The starting design was a nanobody against a DUF2158 domain-containing protein from Pseudomonadota.

Target sequence: MALLNKPREAQRHVDRWNERYPVGQAVTVRRDNGATITTKTRSPAELLSGHSAVVWLDGISGCYLLNRVTPVTEASS

Starting nanobody: QVQLVESGGGLVQAGGSLRLSCGASGTISNIETMGWYRQASGKQRELVASIFLGSNKNYADSVKGRFTISRDNAKNTVYLQMNSLKPEDTAVYYCKADYLSGARFYSYWGQGTQVTVSS

Backbone model:
């Protein structure tokens, strides 16, 4: 996703995320090694520099690709 | 660590051209995306153009067909060719680099260069 050439698709992902999930949304994050951690968002999703859907996460530096972030929904809480 | 240095701003008459340059210094690493933002007096900073490592480019609608972003990967340098300049292009132009480490982005900004377009 971060390396994709589809900013319209990334913007739609941002818009759908923000319509569904507030700031502070509990999430799991898939790291590069496949491991999963649990945290929460500390920002809305946004289109970083016109290229990638991202979100800032509590306790994590930088911003994460949105496609690595999975919301913990009512079925999981 | 990335440090960005912009150059090429100045005063130009409407219809003219300028070429902005932004060089990245420090540790030479893969900078995933470089781009240009601008901020006119009293307005919020807006994306002007970005270029992906490789070739993909994005432009604001207001500059499409007039501005061209390009990149020299060997020098870690990005350029903005600005043609057919209009007074509404007047702004401070900032270079930005987005570094991707795994699934996380870190961003770095330049100091800005003034572009003034007189009518």
């Amino acid at each position: 996703m971060a390396l994709l050439n589809k900013p319209r698709e990334a913007q739609r992902h941002v818009d759908r995320w923000n319509e569904r999930y507030p700031v502070g949304q509990a999430v799991t994050v898939r790291r590069d090694n496949g491991a999963t951690i649990t945290t929460k968002t500390r920002s809305p999703a946004e289109l970083l520099s016109g290229h990638s859907a991202v979100v800032w996460l509590d306790g994590i530096s930088g911003c994460y690709l949105l496609n690595r972030v999975t919301p913990v929904t009512e079925a999981s809480s | 660590q990335v440090q960005l240095v912009e150059s090429g701003g100045g005063l130009v008459q409407a219809g003219g051209s300028l070429r902005l340059s932004c060089g990245a210094s420090g540790t030479i690493s893969n900078i995933e995306t470089m781009g240009w933002y601008r901020q006119a007096s009293g307005k919020q900073r807006e994306l002007v153009a970005s270029i992906f490592l490789g070739s993909n480019k994005n432009y604001a609608d207001s500059v499409k067909g007039r501005f061209t972003i390009s990149r020299d990967n060997a020098k870690n340098t990005v350029y903005l060719q600005m043609n057919s300049l209009k007074p509404e292009d007047t702004a401070v132009y900032y270079c930005k680099a987005d570094y991707l480490s795994g699934a996380r982005f870190y961003s770095y900004w330049g100091q800005g260069t003034q572009v003034t377009v007189s009518s």

The nanobody bound mainly through CDR3 in the model. Its Ala103 and Phe105 made backbone hydrogen bonds with the target strand running from Cys63 to Leu65, while Arg104 and Tyr106 reached the preceding target loop at Ser61. A second patch, around target Leu48, Ser49 and His51, met binder Thr33, Tyr37, Phe52, Lys96 and Asp98.

Residues are numbered sequentially along each chain, without an antibody numbering scheme, and every substitution is in the binder. All structures and binding outcomes here were computed, and none was measured.

## Variant 1: Y106R

In CDR3, Tyr106 lay against target Ser61 and Gly62 and hydrogen-bonded to Ser61. Arginine here was expected to reduce affinity sharply from the starting level. The model could not place the binder reliably, perhaps because a flexible, charged chain covers this small-residue loop less well than a flat ring.

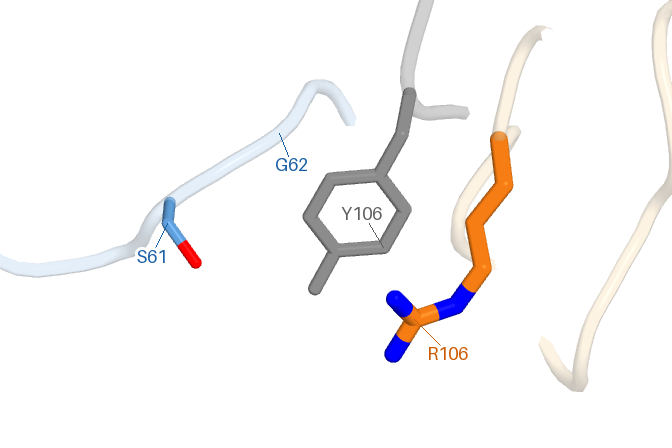
Y106R beside target Ser61 and Gly62, with the old side chain gray, the new one orange and target residues blue. Each close-up shows one of several predicted models, with close polar atoms joined by dashes; the description keeps to bonds found in a majority of the models.

## Variant 2: Y106F

This substitution removed only the hydroxyl from the tyrosine that touched target Ser61 and Gly62. The modelled interaction got stronger, making this the current lead. Phe106 kept the packing without the hydrogen bond, while binder Arg104 gained a bond to Ser61 and left target Ile60. The ring apparently mattered more than its hydroxyl.

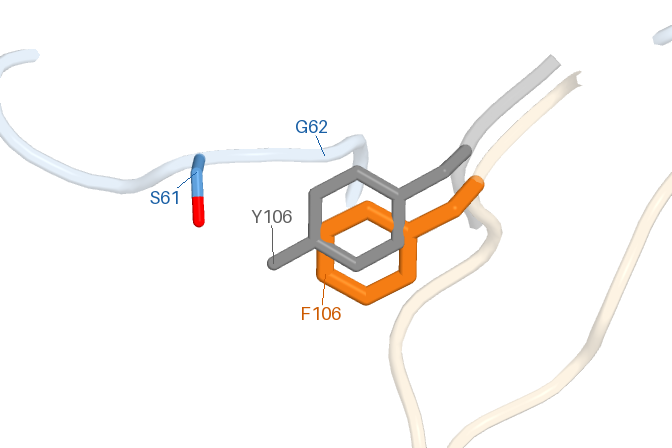
Y106F with target Ser61 and Gly62.

## Variant 3: T33E

Thr33, in CDR1, touched and hydrogen-bonded to target His51. Glutamate was predicted to be severely damaging, and no dependable binding pose emerged. A negative charge may be hard to accommodate in a patch already served by binder Asp98.

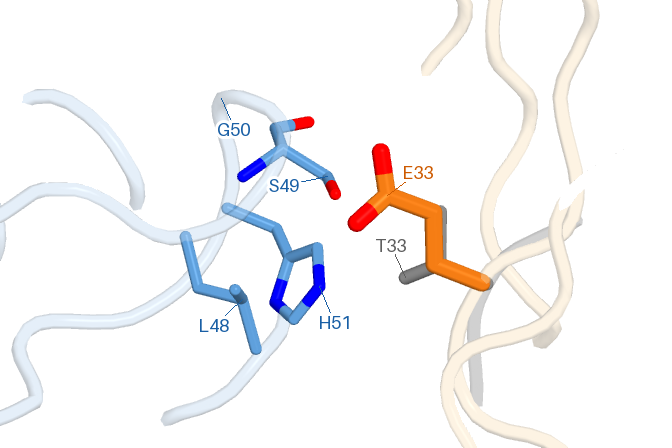
T33E, superimposed on the earlier design's pose, with target Leu48, Ser49, Gly50 and His51.

## Variant 4: G102D

Gly102 of CDR3 only grazed target Asp32. Aspartate was predicted to be tolerated without real gain, so the lead stood. It formed a salt bridge with target Arg31 and a hydrogen bond to the Asp32 backbone, but sat near that residue's negative charge. Binder Ala103 also lost its bond to Asp32, while Arg104 regained target Ile60. These gains and costs may have cancelled.

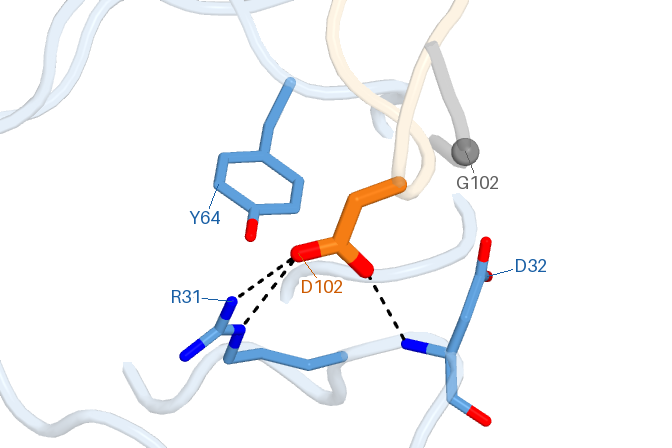
G102D with target Arg31, Asp32 and Tyr64.

## Variant 5: A103G

Ala103 in CDR3 rested against target Tyr64 and Arg68, with backbone hydrogen bonds to Asp32 and Leu65. Glycine left expected affinity about the same and was not carried forward. Only the Leu65 bond survived, suggesting that the methyl group added little to the backbone pairing.

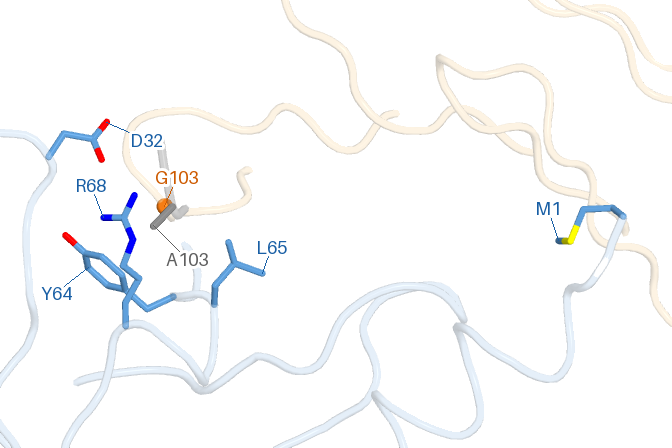
A103G with target Met1, Asp32, Tyr64, Leu65 and Arg68.

## Variant 6: R104N

Arg104, next along CDR3, hydrogen-bonded to target Ser61 and its backbone and lay along Cys63 and Tyr64, despite the nearby positive charge of Arg31. The asparagine variant was expected to be a much weaker binder. Its placement was uncertain, but asparagine is probably too short to supply both the packing and the bonds.

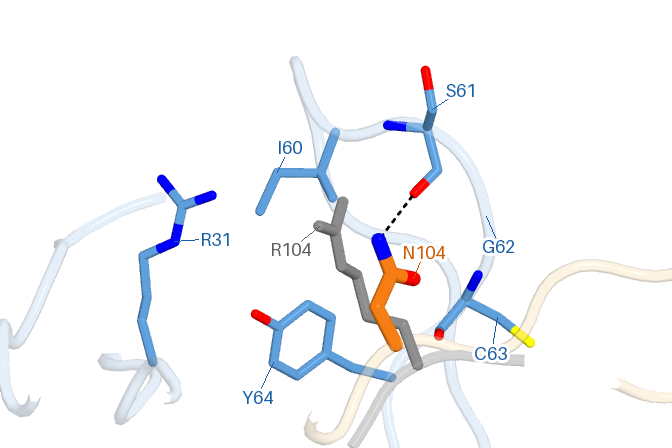
R104N with target Arg31 and Ile60 through Tyr64.

## Variant 7: R104Y

Tyrosine took the place of the same arginine, which spanned target Ser61, Cys63 and Tyr64. The modelled interaction got far weaker, with no trustworthy pose. Size alone seemed insufficient, since a rigid ring with one hydroxyl cannot copy arginine's flexible reach and multiple hydrogen-bond donors.

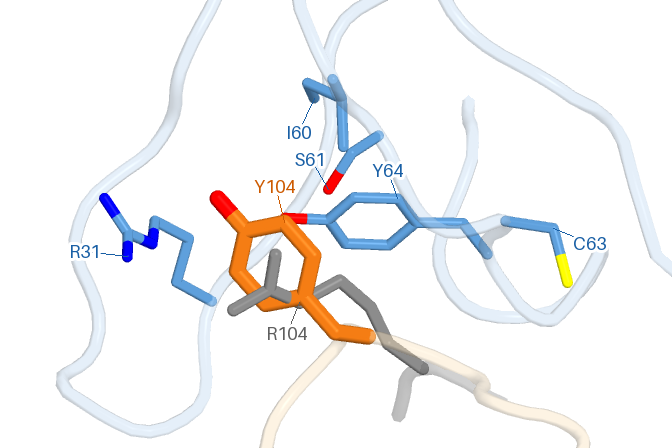
R104Y with target Arg31, Ile60, Ser61, Cys63 and Tyr64.

## Variant 8: L100W

Leu100 in CDR3 had no consistent contact with the target. Tryptophan was predicted to be highly damaging and left the binding mode unresolved. The contacts offered no explanation, though the bulky ring might have crowded the interface or reshaped the loop.

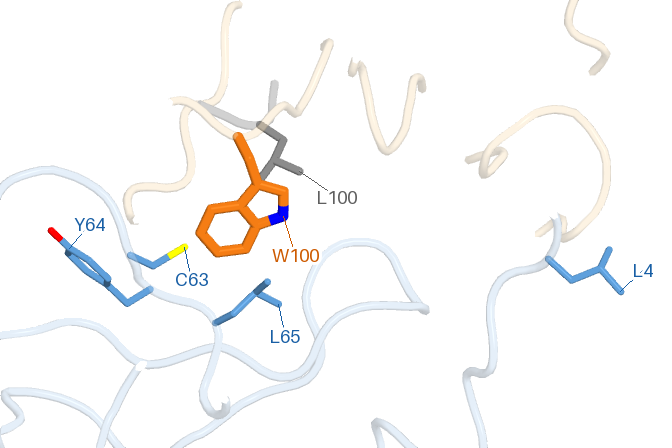
L100W with target Leu4, Cys63, Tyr64 and Leu65.

## Variant 9: F106S

The lead's Phe106 covered target Ser61 and Gly62. Shrinking it to serine was expected to reduce affinity greatly, and the model found no convincing complex. Together with the other residues tried here, this suggested that the loop needs an aromatic face more than a polar partner.

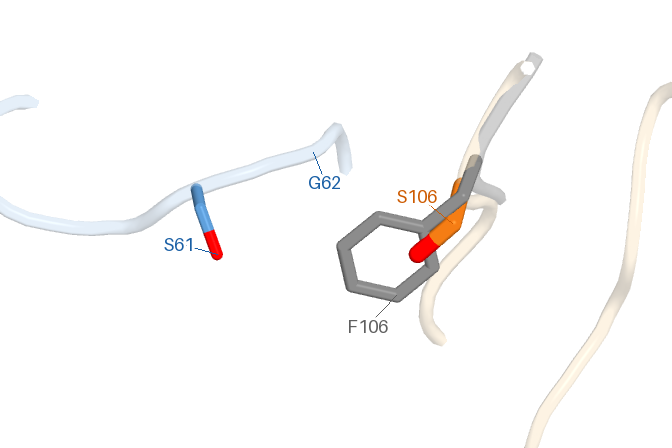
F106S with target Ser61 and Gly62.

## Variant 10: T33Y

Tyrosine replaced Thr33 and its packing and hydrogen bond at target His51. This was predicted to be strongly advantageous, and it joined Y106F in the current lead. Tyr33 lost the hydrogen bond but lay against both Ser49 and His51, while binder Phe105 no longer touched target Val54. Broader coverage by an uncharged ring likely explained the gain.

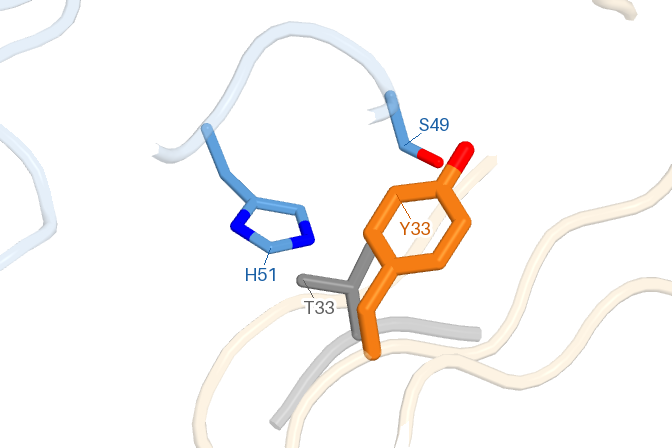
T33Y with target Ser49 and His51.

## Variant 11: F105I

In CDR3, Phe105 contacted target Leu48, His51, Ser52 and Leu65 and paired with the Cys63 backbone. The isoleucine variant was expected to be a stronger binder and became the current lead. Ile105 kept the backbone bond and both leucines, trading His51 and Ser52 for target Leu3. Binder Leu100 now reached target Ala2, although Ala103 lost its Asp32 bond. A smaller, branched side chain may fit better among these leucines.

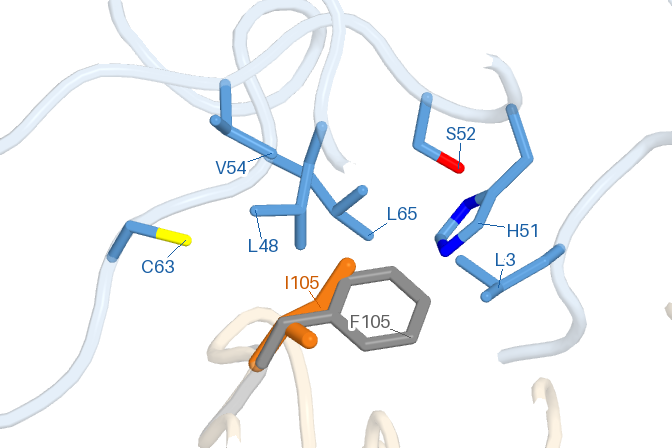
F105I with target Leu3, Leu48, His51, Ser52, Val54, Cys63 and Leu65.

## Variant 12: E32M

Binder Glu32, in CDR1, leaned on target Leu3. With methionine, the modelled interaction got weaker. Met32 touched target His51 instead, and binder Phe52 lost target Leu3, Leu4 and Asn5. Looser contact with the target's N-terminus was a plausible cause.

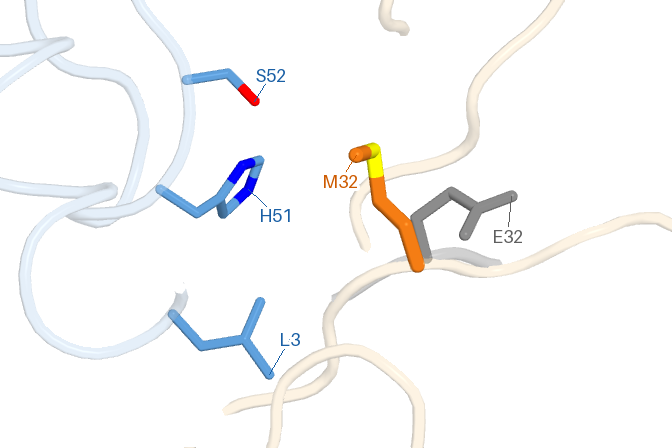
E32M with target Leu3, His51 and Ser52.

## Variant 13: Y99R

Tyr99 of CDR3 made no lasting contact with the target. Arginine was expected to enhance affinity, so Y99R entered the current lead. Arg99 had no regular target partner either, leaving the improvement unexplained by contacts.

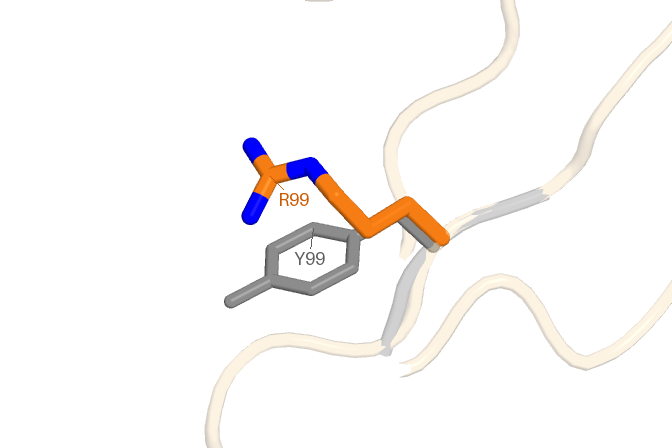
Y99R, with no target residue near enough to be drawn.

## Variant 14: I105D

Ile105 sat among target Leu3, Leu48 and Leu65, with its backbone bonded to Cys63. Aspartate was predicted to be very damaging, and the complex could not be modelled with confidence. Burying a charge among leucines would be costly, consistent with this site accepting both hydrophobic residues tried.

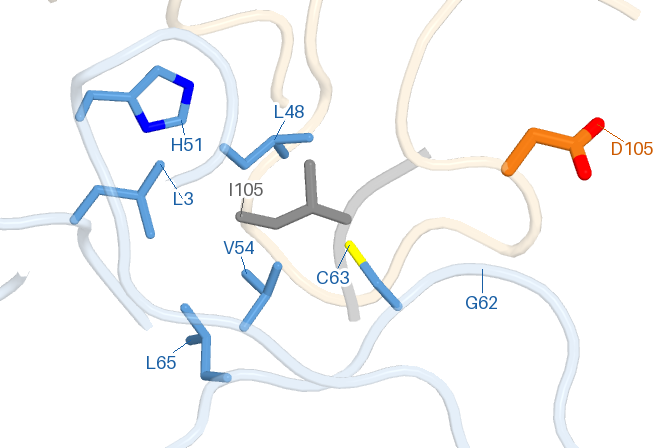
I105D, superimposed on the earlier design's pose, with target Leu3, Leu48, His51, Val54, Gly62, Cys63 and Leu65.

## Variant 15: D98N

Asp98 in CDR3 touched target Leu48 and hydrogen-bonded to Ser49 and His51. Asparagine, similar in shape but neutral, was expected to reduce affinity substantially. It kept only the Ser49 bond, while binder Phe52 lost target Leu4 and Ile105 lost target Leu3. The carboxylate's two accepting oxygens were probably needed to hold serine and histidine together.

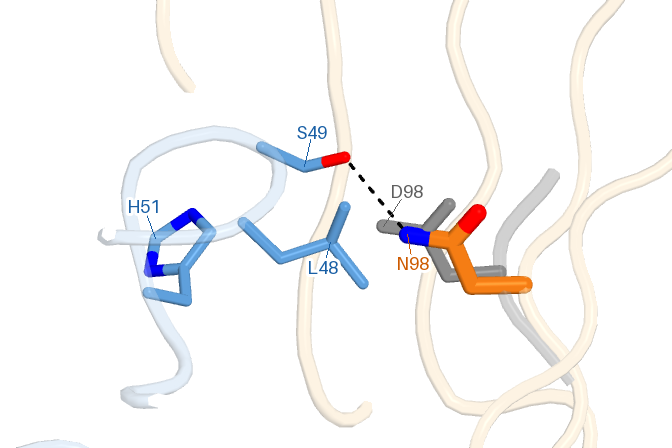
D98N with target Leu48, Ser49 and His51.

## Variant 16: Y33D

Tyr33 lay across target Ser49 and His51. A much weaker binder was expected with aspartate in its place. Asp33 touched only His51. As glutamate had also fared badly against threonine, the cost likely came from negative charge as well as the missing ring.

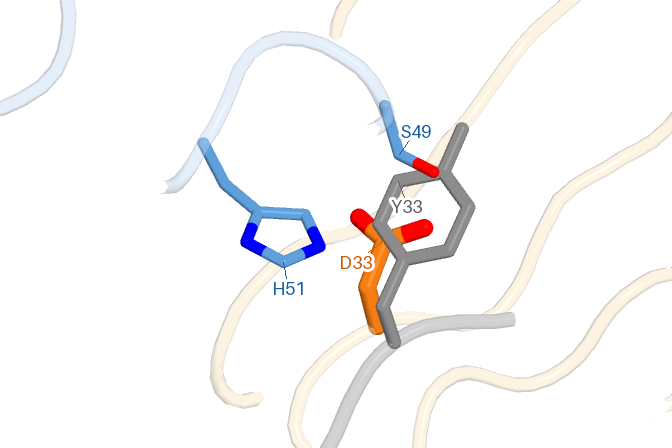
Y33D with target Ser49 and His51.

## Variant 17: R104F

Arg104 still bonded to target Ser61 and rested on Tyr64, close to Arg31. Phenylalanine made the modelled interaction much weaker. It packed against Ile60 and Tyr64 but formed no Ser61 bonds. Binder Ala103 and Ile105 gained contacts with target Asp32 and Cys63, respectively, while Glu32 and Phe52 lost some at the target's N-terminus. Arginine's hydrogen bonds and reach seemed to outweigh any repulsion from Arg31.

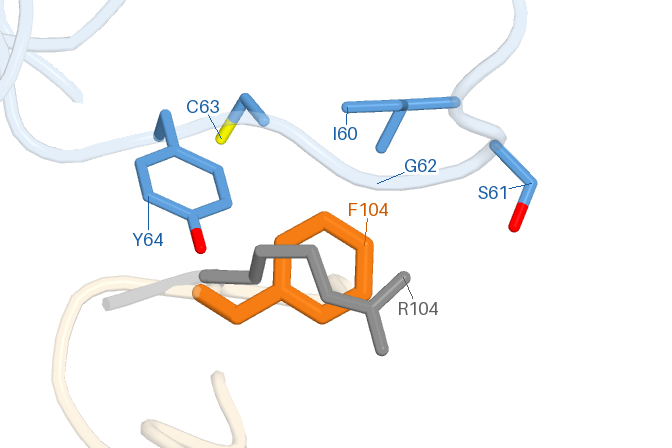
R104F with target Ile60 through Tyr64.

## What the target wants from a binder

The best design carried T33Y, Y99R, F105I and Y106F. It had a confidently modelled interface and was expected to be a far stronger binder than the start.

Final nanobody: QVQLVESGGGLVQAGGSLRLSCGASGTISNIEYMGWYRQASGKQRELVASIFLGSNKNYADSVKGRFTISRDNAKNTVYLQMNSLKPEDTAVYYCKADRLSGARIFSYWGQGTQVTVSS

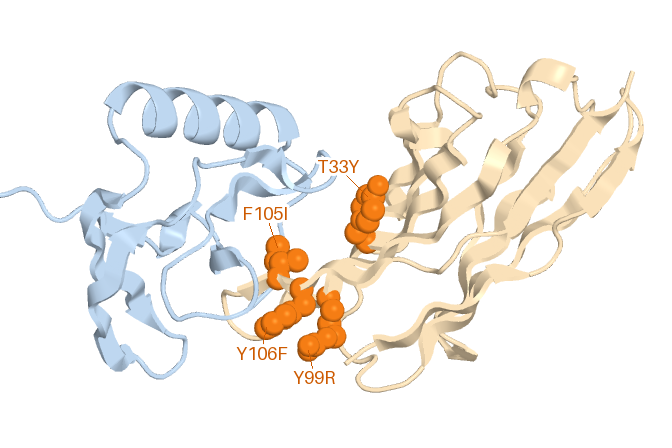
The final complex, with the target pale blue, the binder pale orange and side chains that differ from the start as orange spheres.

The predictions favor a CDR3 whose backbone pairs with target Cys63 and Leu65 through positions 105 and 103. Its side chains should be arginine at 104 to bond with Ser61, a hydrophobic residue at 105 among the target leucines, preferably isoleucine, and an aromatic ring at 106, preferably phenylalanine. At target Ser49 and His51, they favor binder Asp98 for hydrogen bonds and Tyr33 for packing.

Binder Glu32, Phe52, Leu53, Asn56 and Leu100 held the target's N-terminal loop in the final model, and Lys96 bonded to target Ser49, though of these only 32 and 100 were varied. Arginine was favored at 99 for unclear reasons, while the changes at 102 and 103 made little difference.

The predictions argue against acidic residues at 33 or 105, a neutral amide at 98, tryptophan at 100 and methionine at 32. They also disfavor giving up the arginine at 104 or the ring at 106.